# Nanobody recognition of a VPS28 C-terminal domain-containing protein

The target was a VPS28 C-terminal domain-containing protein from Enterobacterales.

Target sequence: MTGWHLKLWRKSMLWKRERAATELGVSLRTYKSYENAKEVKRAVGLATVTLSLISMMPTLKTEQVSRERLVQLLGEMTESVNTEG

Starting nanobody, numbered sequentially along the chain: EVQLVESGGGLVQPGGSLTLSCAASGFSISFYTMAWYRQAPGKKRELVAGILSSGRTKYMDSVKGRFTISRDNAKNSVYLQMNSLRAEDTAVYYCATIPLVPPLSGGYGPTELWGQGTLVTVSS

Backbone model:
């Protein structure tokens, strides 16, 4: 995962960098360095998937979602953190 | 087929109002952050308003208090109510999905969908 991908994820959450830093448990300075890096730690990538899932939970509780659609959605979300080599 | 179709643009006088609509087909918007962007001639496309799957919203400063984004997941649609329009709001307005999780390079590209846009002209 690149810092550019992390920036897109933060935008998908509609957060400013300060909020994203708080949610990741890091300082604002550290978070800004992540967004400017060519590569960020795998742990940061895993955290983004977790935070995205948390943001979806209210919708999952109220929407009728087929099992197939739910599996597809979870597969797409976790694909970004799957490592092939 | 997966697409987003905007409608509701037109010519309006300063101080007027318009409602833009965005209809999605071929997928459900329920779990996507949806947004309106705009692009004036010769300028970069900019985020106007966004709405999370939960219904939480965010606006660019210049439209805050004048524009309202909303979603209707049952109708698979997103709306932008634009009030107190100004000449500087003149642009092509685009509905878009914002990816929930950024894809890694080499696997998936961002699943980013854009409509064709709808022109809003604010002129006396």
């Amino acid at each position: 995962m690149t810092g550019w991908h992390l920036k897109l994820w933060r935008k998908s959450m509609l957060w400013k960098r300060e909020r994203a830093a708080t949610e990741l448990g890091v300082s604002l300075r550290t978070y800004k360095s992540y967004e400017n890096a060519k590569e960020v730690k795998r742990a940061v990538g895993l955290a983004t998937v977790t935070l995205s899932l948390i943001s979806m939970m209210p919708t999952l509780k109220t929407e009728q979602v087929s099992r197939e659609r739910l599996v597809q959605l979870l597969g797409e979300m976790t694909e970004s953190v799957n490592t092939e080599g | 087929e997966v697409q987003l179709v905007e409608s509701g643009g037109g010519l309006v006088q300063p101080g007027g109002s318009l409602t833009l609509s965005c209809a999605a087909s071929g997928f459900s918007i329920s779990f996507y952050t949806m947004a309106w962007y705009r692009q004036a001639p010769g300028k970069k496309r900019e985020l106007v308003a966004g709405i999370l799957s939960s219904g939480r919203t965010k606006y660019m400063d210049s439209v805050k208090g004048r524009f309202t984004i909303s979603r209707d997941n049952a109708k698979n649609s997103v709306y932008l109510q634009m009030n107190s329009l100004r000449a500087e709001d003149t642009a092509v307005y685009y509905c878009a999905t914002i990816p929930l999780v950024p894809p890694l390079s080499g696997g998936y590209g961002p699943t980013e969908l854009w409509g064709q846009g709808t022109l809003v002209t604010v002129s006396s």

All structures and binding effects are predictions and may be mistaken.

1. Gly50Leu with Pro99Leu was predicted to weaken binding relative to the starting design, the first incumbent. Binder Gly50 had grazed target Leu14, and the Pro99 backbone had hydrogen-bonded to target Ser12. The variant could not be placed reliably, so crowding by either leucine was only a possible cause.

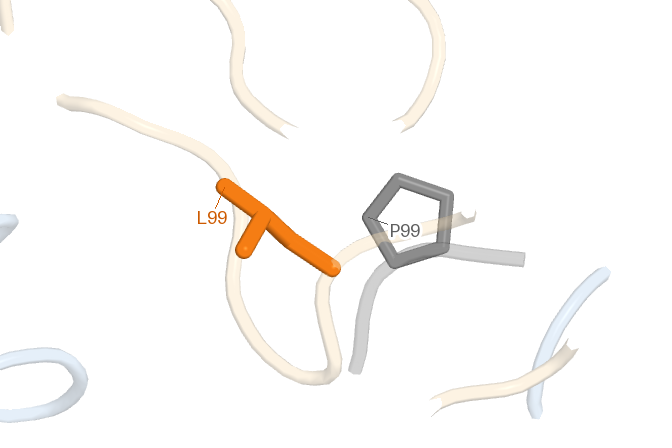
Pro99Leu, old side chain gray and new orange, with no target residue (blue in other close-ups) near enough to draw. These views use one predicted model apiece and draw its polar contacts as dashes; the discussion ignores those that don't recur across predictions.

2. Ser30Arg with Thr33Ser was expected to hurt. In the binder's CDR1, Ser30 had hydrogen-bonded to target Glu63, while Thr33 had bonded to the backbone of target Ser12 and rested against Leu14. Arginine offered a complementary charge, but no dependable pose emerged. Its bulk, or the loss of threonine's methyl group, may have spoiled the fit.

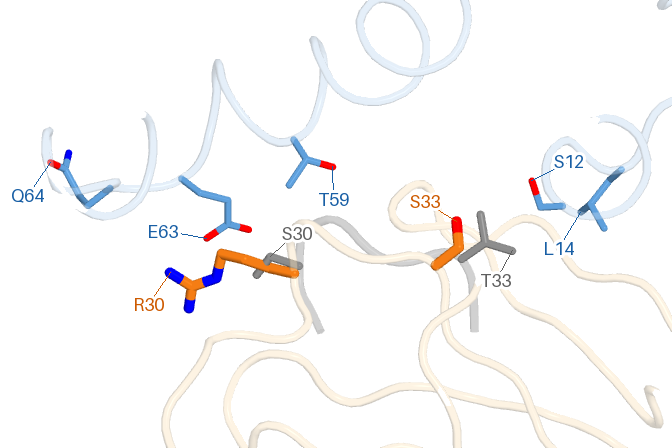
Ser30Arg and Thr33Ser with target Ser12, Leu14 and Glu63.

3. Pro99Asn with Val101Leu was predicted to be harmless, but was not kept. Binder position 99 lost its hydrogen bond to target Ser12, and Leu101 retained target Met77 but not Val49. New contacts, including a hydrogen bond from binder Lys58 to the backbone of target Leu14, may have compensated.

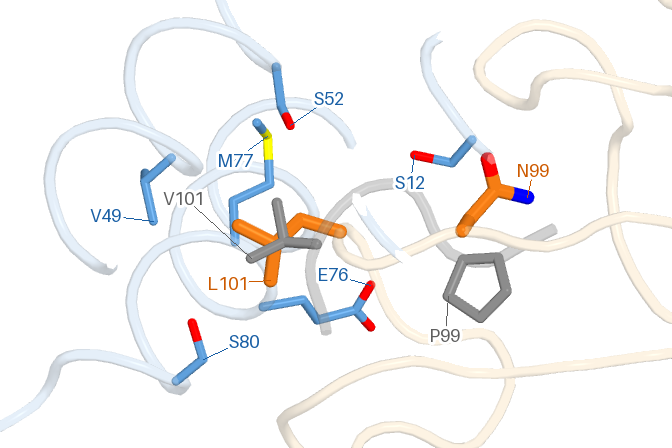
Val101Leu and Pro99Asn with target Ser12, Val49 and Met77.

4. Ser28Thr, Arg56Asp and Ile98Met left predicted binding about the same, and the incumbent stayed. Binder Asp56 removed a positive charge near target Arg19, and Met98 reached target Lys11 as well as Ser12. These apparent gains may have been offset as binder Leu100 parted from target Met56.

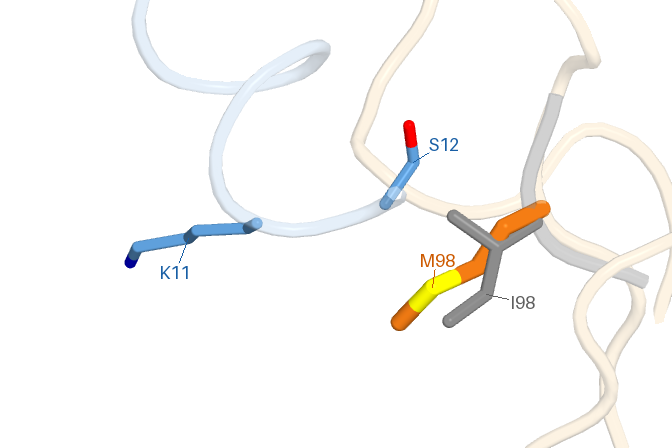
Ile98Met with target Lys11 and Ser12.

5. The Phe31Asn, Tyr32Leu variant was expected to be a weaker binder. The binder's Phe31 ring had nestled among target Met56, Thr59, Leu60, Val65 and Leu73, whereas its neighbour Tyr32 made only glancing contacts. A small polar amide probably suited this largely hydrophobic patch poorly, although the new arrangement was unresolved.

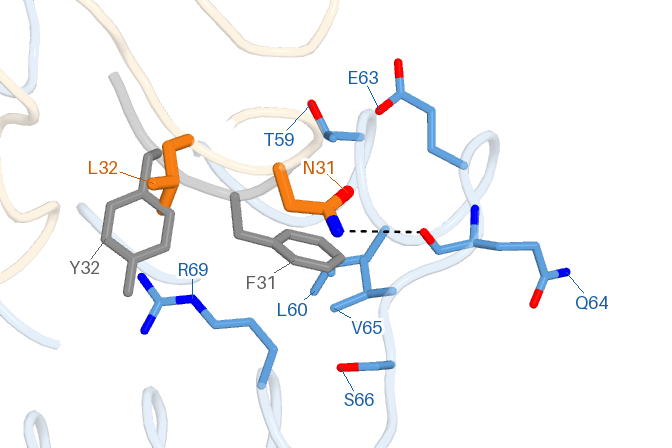
Phe31Asn and Tyr32Leu with target Thr59, Leu60, Val65 and Arg69.

6. Phe31Gln with Val101Ser was predicted to be very harmful. Both edits put polar groups at nonpolar contacts: the patch around binder Phe31, and target Val49 and Met77 beside binder Val101. No convincing complex was found, consistent with lost hydrophobic burial at either site.

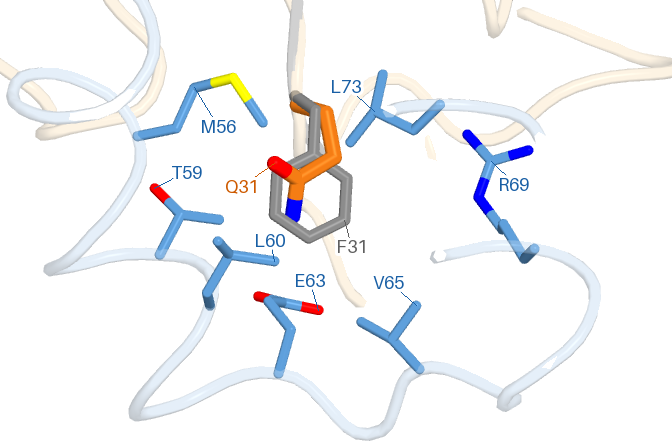
Phe31Gln laid onto the earlier pose, with target Met56, Leu60, Val65 and Leu73.

7. Ser54Arg, Lys58Arg and Leu104Trp were predicted to weaken binding. Binder Ser54 had brushed target Ser55 and Thr59, while Lys58 and Leu104 had leaned on target Leu14 and Ser80, respectively. Every replacement was larger, suggesting crowding, but the pose was too uncertain to locate it.

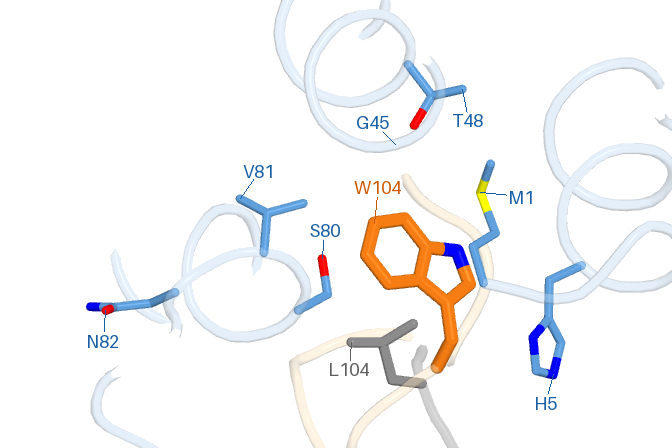
Leu104Trp with target His5, Ser80 and Val81.

8. Thr33Ser with Pro102Arg was expected to hurt. Binder Pro102 had lain against the rings of target His5 and Trp9, and the variant had no clear placement. Because Thr33Ser also appeared in variant 2, reduced packing on target Ser12 and Leu14 was a plausible shared cause.

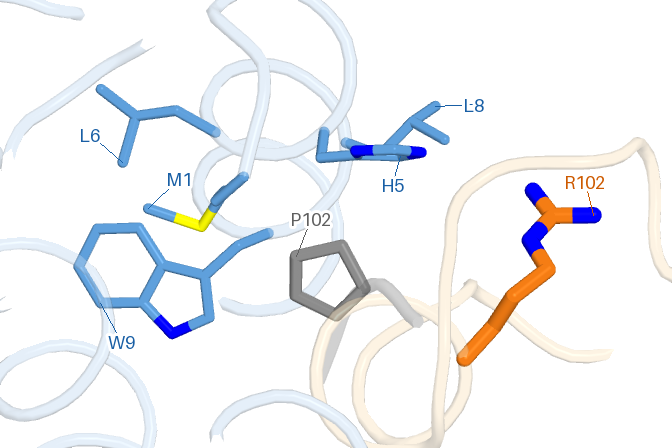
Pro102Arg laid onto the earlier pose, with target His5, Leu8 and Trp9.

9. Phe31Leu, Val101Lys and Tyr108Phe were predicted to be harmful. Binder Tyr108 had lacked a lasting contact, so suspicion fell on the smaller side chain at position 31 or the charge introduced near target Val49 and Met77. Without a trustworthy pose, both remained conjecture.

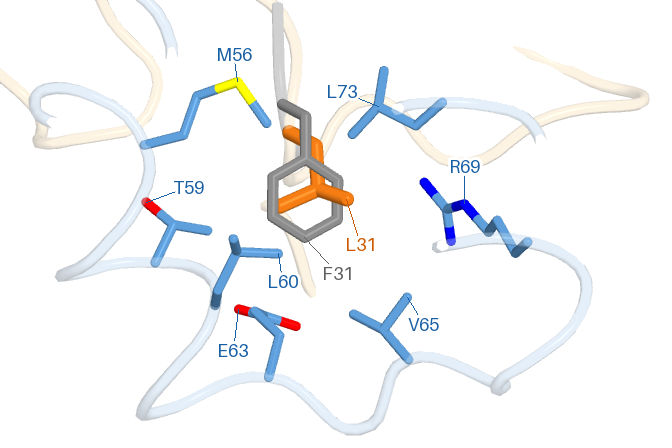
Phe31Leu with target Met56, Leu60, Val65 and Leu73.

10. Pro102Arg, Pro103Arg and Leu104Gly were predicted to strengthen binding greatly, and this variant became the incumbent. Where proline had only skimmed target His5, binder Arg103 hydrogen-bonded to it and formed a salt bridge with target Glu84. Binder Arg102 left target His5 and Trp9 for the edge of Glu79, and Gly104 gave up target Ser80. The pose shifted, bringing binder Ser54 onto target Pro58, Ile98 onto target Leu8, and Lys58 into a hydrogen bond with the backbone of target Leu14, at the cost of some CDR3 contacts. A more flexible, positively charged loop may have suited the target's acidic C-terminal stretch.

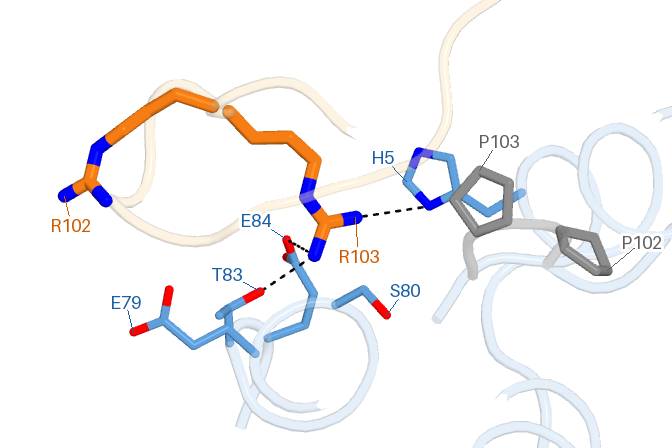
Pro103Arg and Pro102Arg, the old binder laid onto the new pose, with target His5, Glu79 and Glu84.

11. Arg103Pro, Gly107Pro and Gly109Ala were expected to give a much weaker binder. Proline at binder position 103 could supply neither the hydrogen bond to target His5 nor the salt bridge to Glu84, and the other new residues found no steady partners. The pose moved, losing packing against target Leu8, Met13 and Glu76.

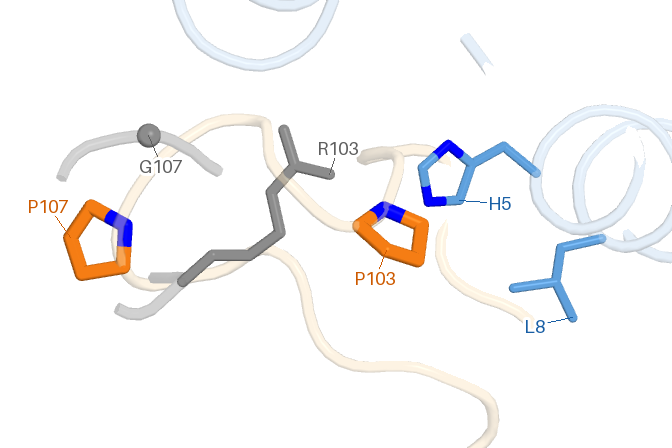
Arg103Pro and Gly107Pro, the old binder laid onto the new pose, with target His5 and Leu8.

12. Lys58Leu with Ile98Glu was predicted to weaken binding sharply. Leucine lacked the amine with which binder Lys58 could bond to the backbone of target Leu14. Glutamate put a charge where binder Ile98 had fitted against target Leu8, Lys11 and Ser12. Either could explain why no credible pose remained.

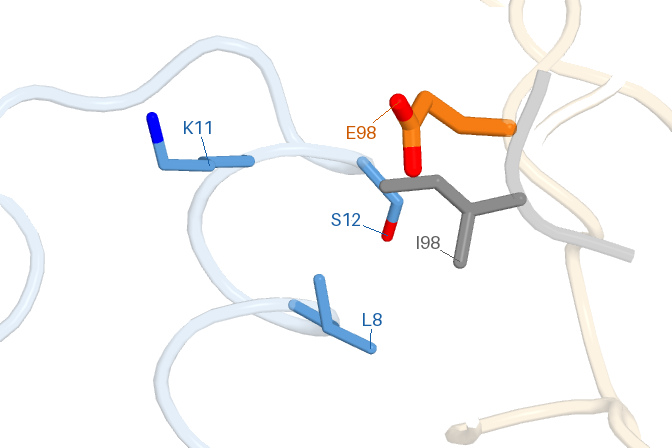
Ile98Glu with target Leu8, Lys11 and Ser12.

13. Lys58Phe, Leu100Tyr and Ser105Thr were expected to hurt badly. The binder again lost its hydrogen-bond donor to target Leu14, and tyrosine may have been too large for Leu100's place against target Glu76 and Met77. Binder Ser105 had been peripheral. The new contacts could not be established.

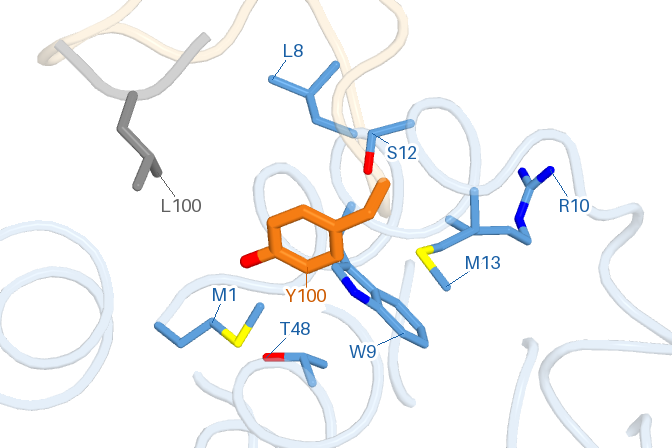
Leu100Tyr laid onto the earlier pose, with target Leu8, Trp9, Ser12 and Met13.

14. Gly107Pro with Gly109Ala was predicted to be helpful, and both edits joined the incumbent. Binder Ala109 settled against target His5, while Pro107 lay lightly by target Glu79. Replacing two glycines may also have steadied the loop, outweighing losses that included binder Glu112's salt bridge to target Lys11. This design differed from variant 11 only in retaining Arg103, which tied that earlier setback to Arg103Pro.

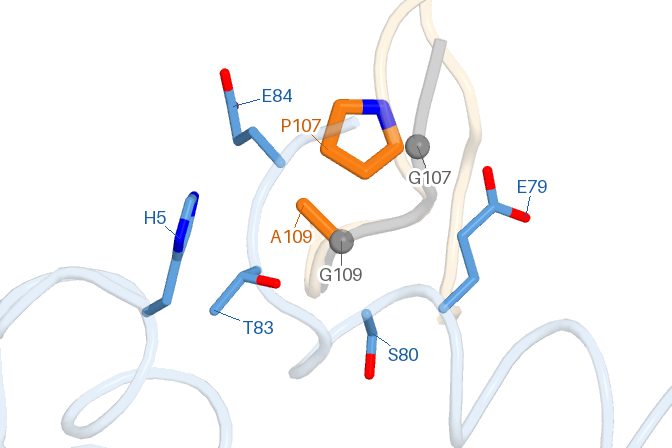
Gly107Pro and Gly109Ala with target His5, Glu79, Ser80 and Thr83.

15. Leu52Phe with Pro110Arg was predicted to be very harmful. Binder Leu52 had rested on target Leu14, and Pro110 on target His5 and Leu8. Both compact contacts received bulkier side chains that may not have fitted, though the variant's position remained uncertain.

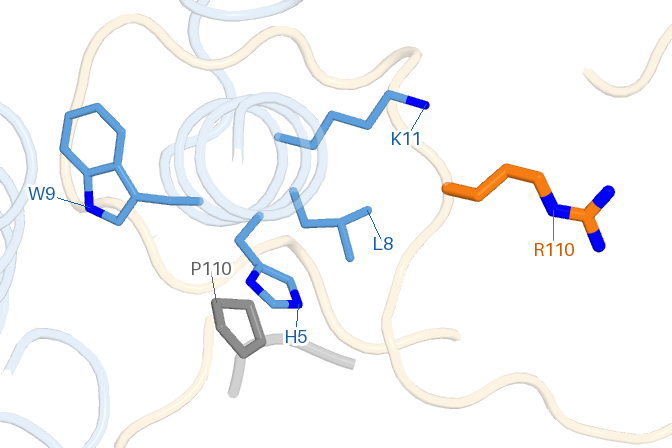
Pro110Arg laid onto the earlier pose, with target His5, Leu8 and Lys11.

16. Tyr32Ile, Ile51Pro and Pro110Ser were expected to weaken binding greatly. The nanobody adopted a different pose, with its Pro51 against target Gln72 and its Ser110 no longer holding target His5 and Leu8. Lost packing at position 110, or proline distorting the strand leading into CDR2, could have been responsible.

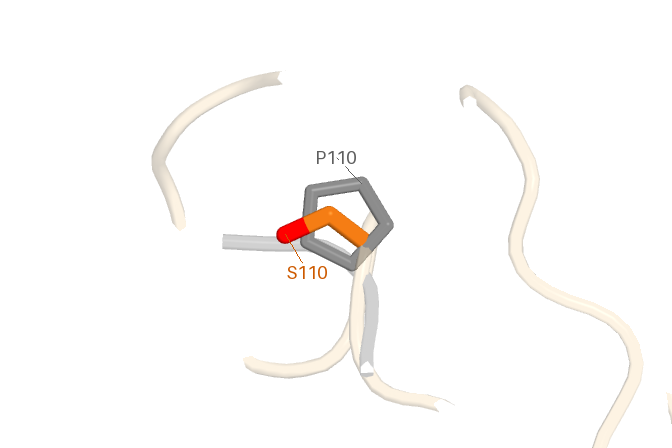
Pro110Ser, the old binder laid onto the new pose, with no target residue near enough to draw.

17. The Tyr32Phe, Ser54Thr, Ile98Val variant was expected to be a far weaker binder. Its shorter Val98 lost target Lys11, Phe32 lost a faint contact with target Glu76, and Asn73 stopped packing against target Glu63. Yet binder Thr54 gained a backbone hydrogen bond to target Thr59, and Glu112 regained its salt bridge. The contacts did not explain so large a decline.

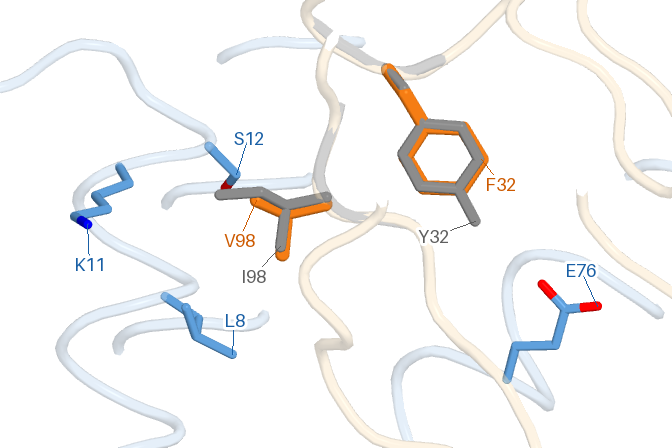
Ile98Val and Tyr32Phe with target Leu8, Lys11, Ser12 and Glu76.

18. Ser53Arg, Arg102Lys and Pro110Ala were predicted to be strongly harmful. Binder Ser53 had hydrogen-bonded to target Thr59 through both backbone and side chain, a close fit that arginine probably could not reproduce. Lysine kept the charge that had paired with target Glu79, while alanine offered less surface to target His5 and Leu8. No reliable structure distinguished these effects.

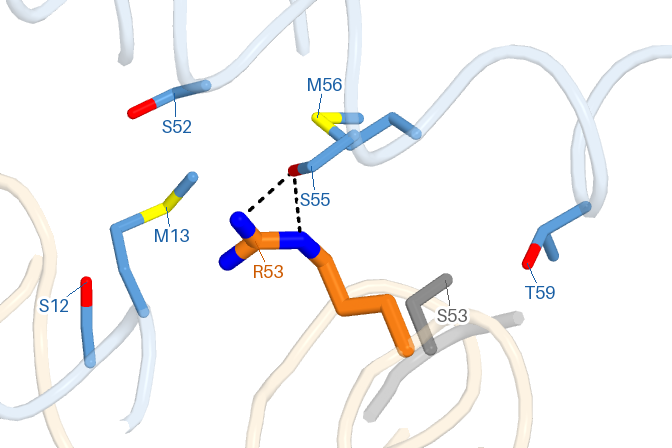
Ser53Arg with target Ser55, Met56 and Thr59.

The best design was variant 14, carrying Pro102Arg, Pro103Arg, Leu104Gly, Gly107Pro and Gly109Ala, all in CDR3. It was predicted to bind far more strongly than the starting nanobody, with a confidently modelled interface.

Final sequence: EVQLVESGGGLVQPGGSLTLSCAASGFSISFYTMAWYRQAPGKKRELVAGILSSGRTKYMDSVKGRFTISRDNAKNSVYLQMNSLRAEDTAVYYCATIPLVRRGSGPYAPTELWGQGTLVTVSS

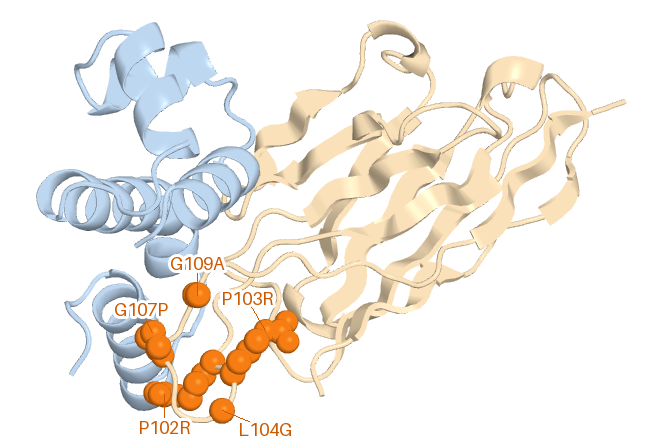
The final complex, target pale blue and binder pale orange, with side chains that differ from the start as orange spheres.

The predictions favored a binder with an aromatic Phe31 in the target's hydrophobic patch, and compact nonpolar Ile98, Ala109 and Pro110 along the target helix bearing His5 and Leu8. Binder Leu52 and Leu100 covered target Leu14 and Met77, respectively. Small hydroxyl side chains at binder positions 30, 33 and 53 supplied hydrogen bonds, as did Lys58 and Asn73.

Near the target's acidic end, the predictions favored arginines at binder positions 102 and 103, followed by Gly104 and Pro107. Only Arg103 was isolated by a direct comparison, although its bonds were not evident in the final model. The changes to avoid, all inferred from combined edits, were polar replacements for Phe31, charge at 98, loss of Lys58 or Pro110, and added bulk at the close contacts of CDR2.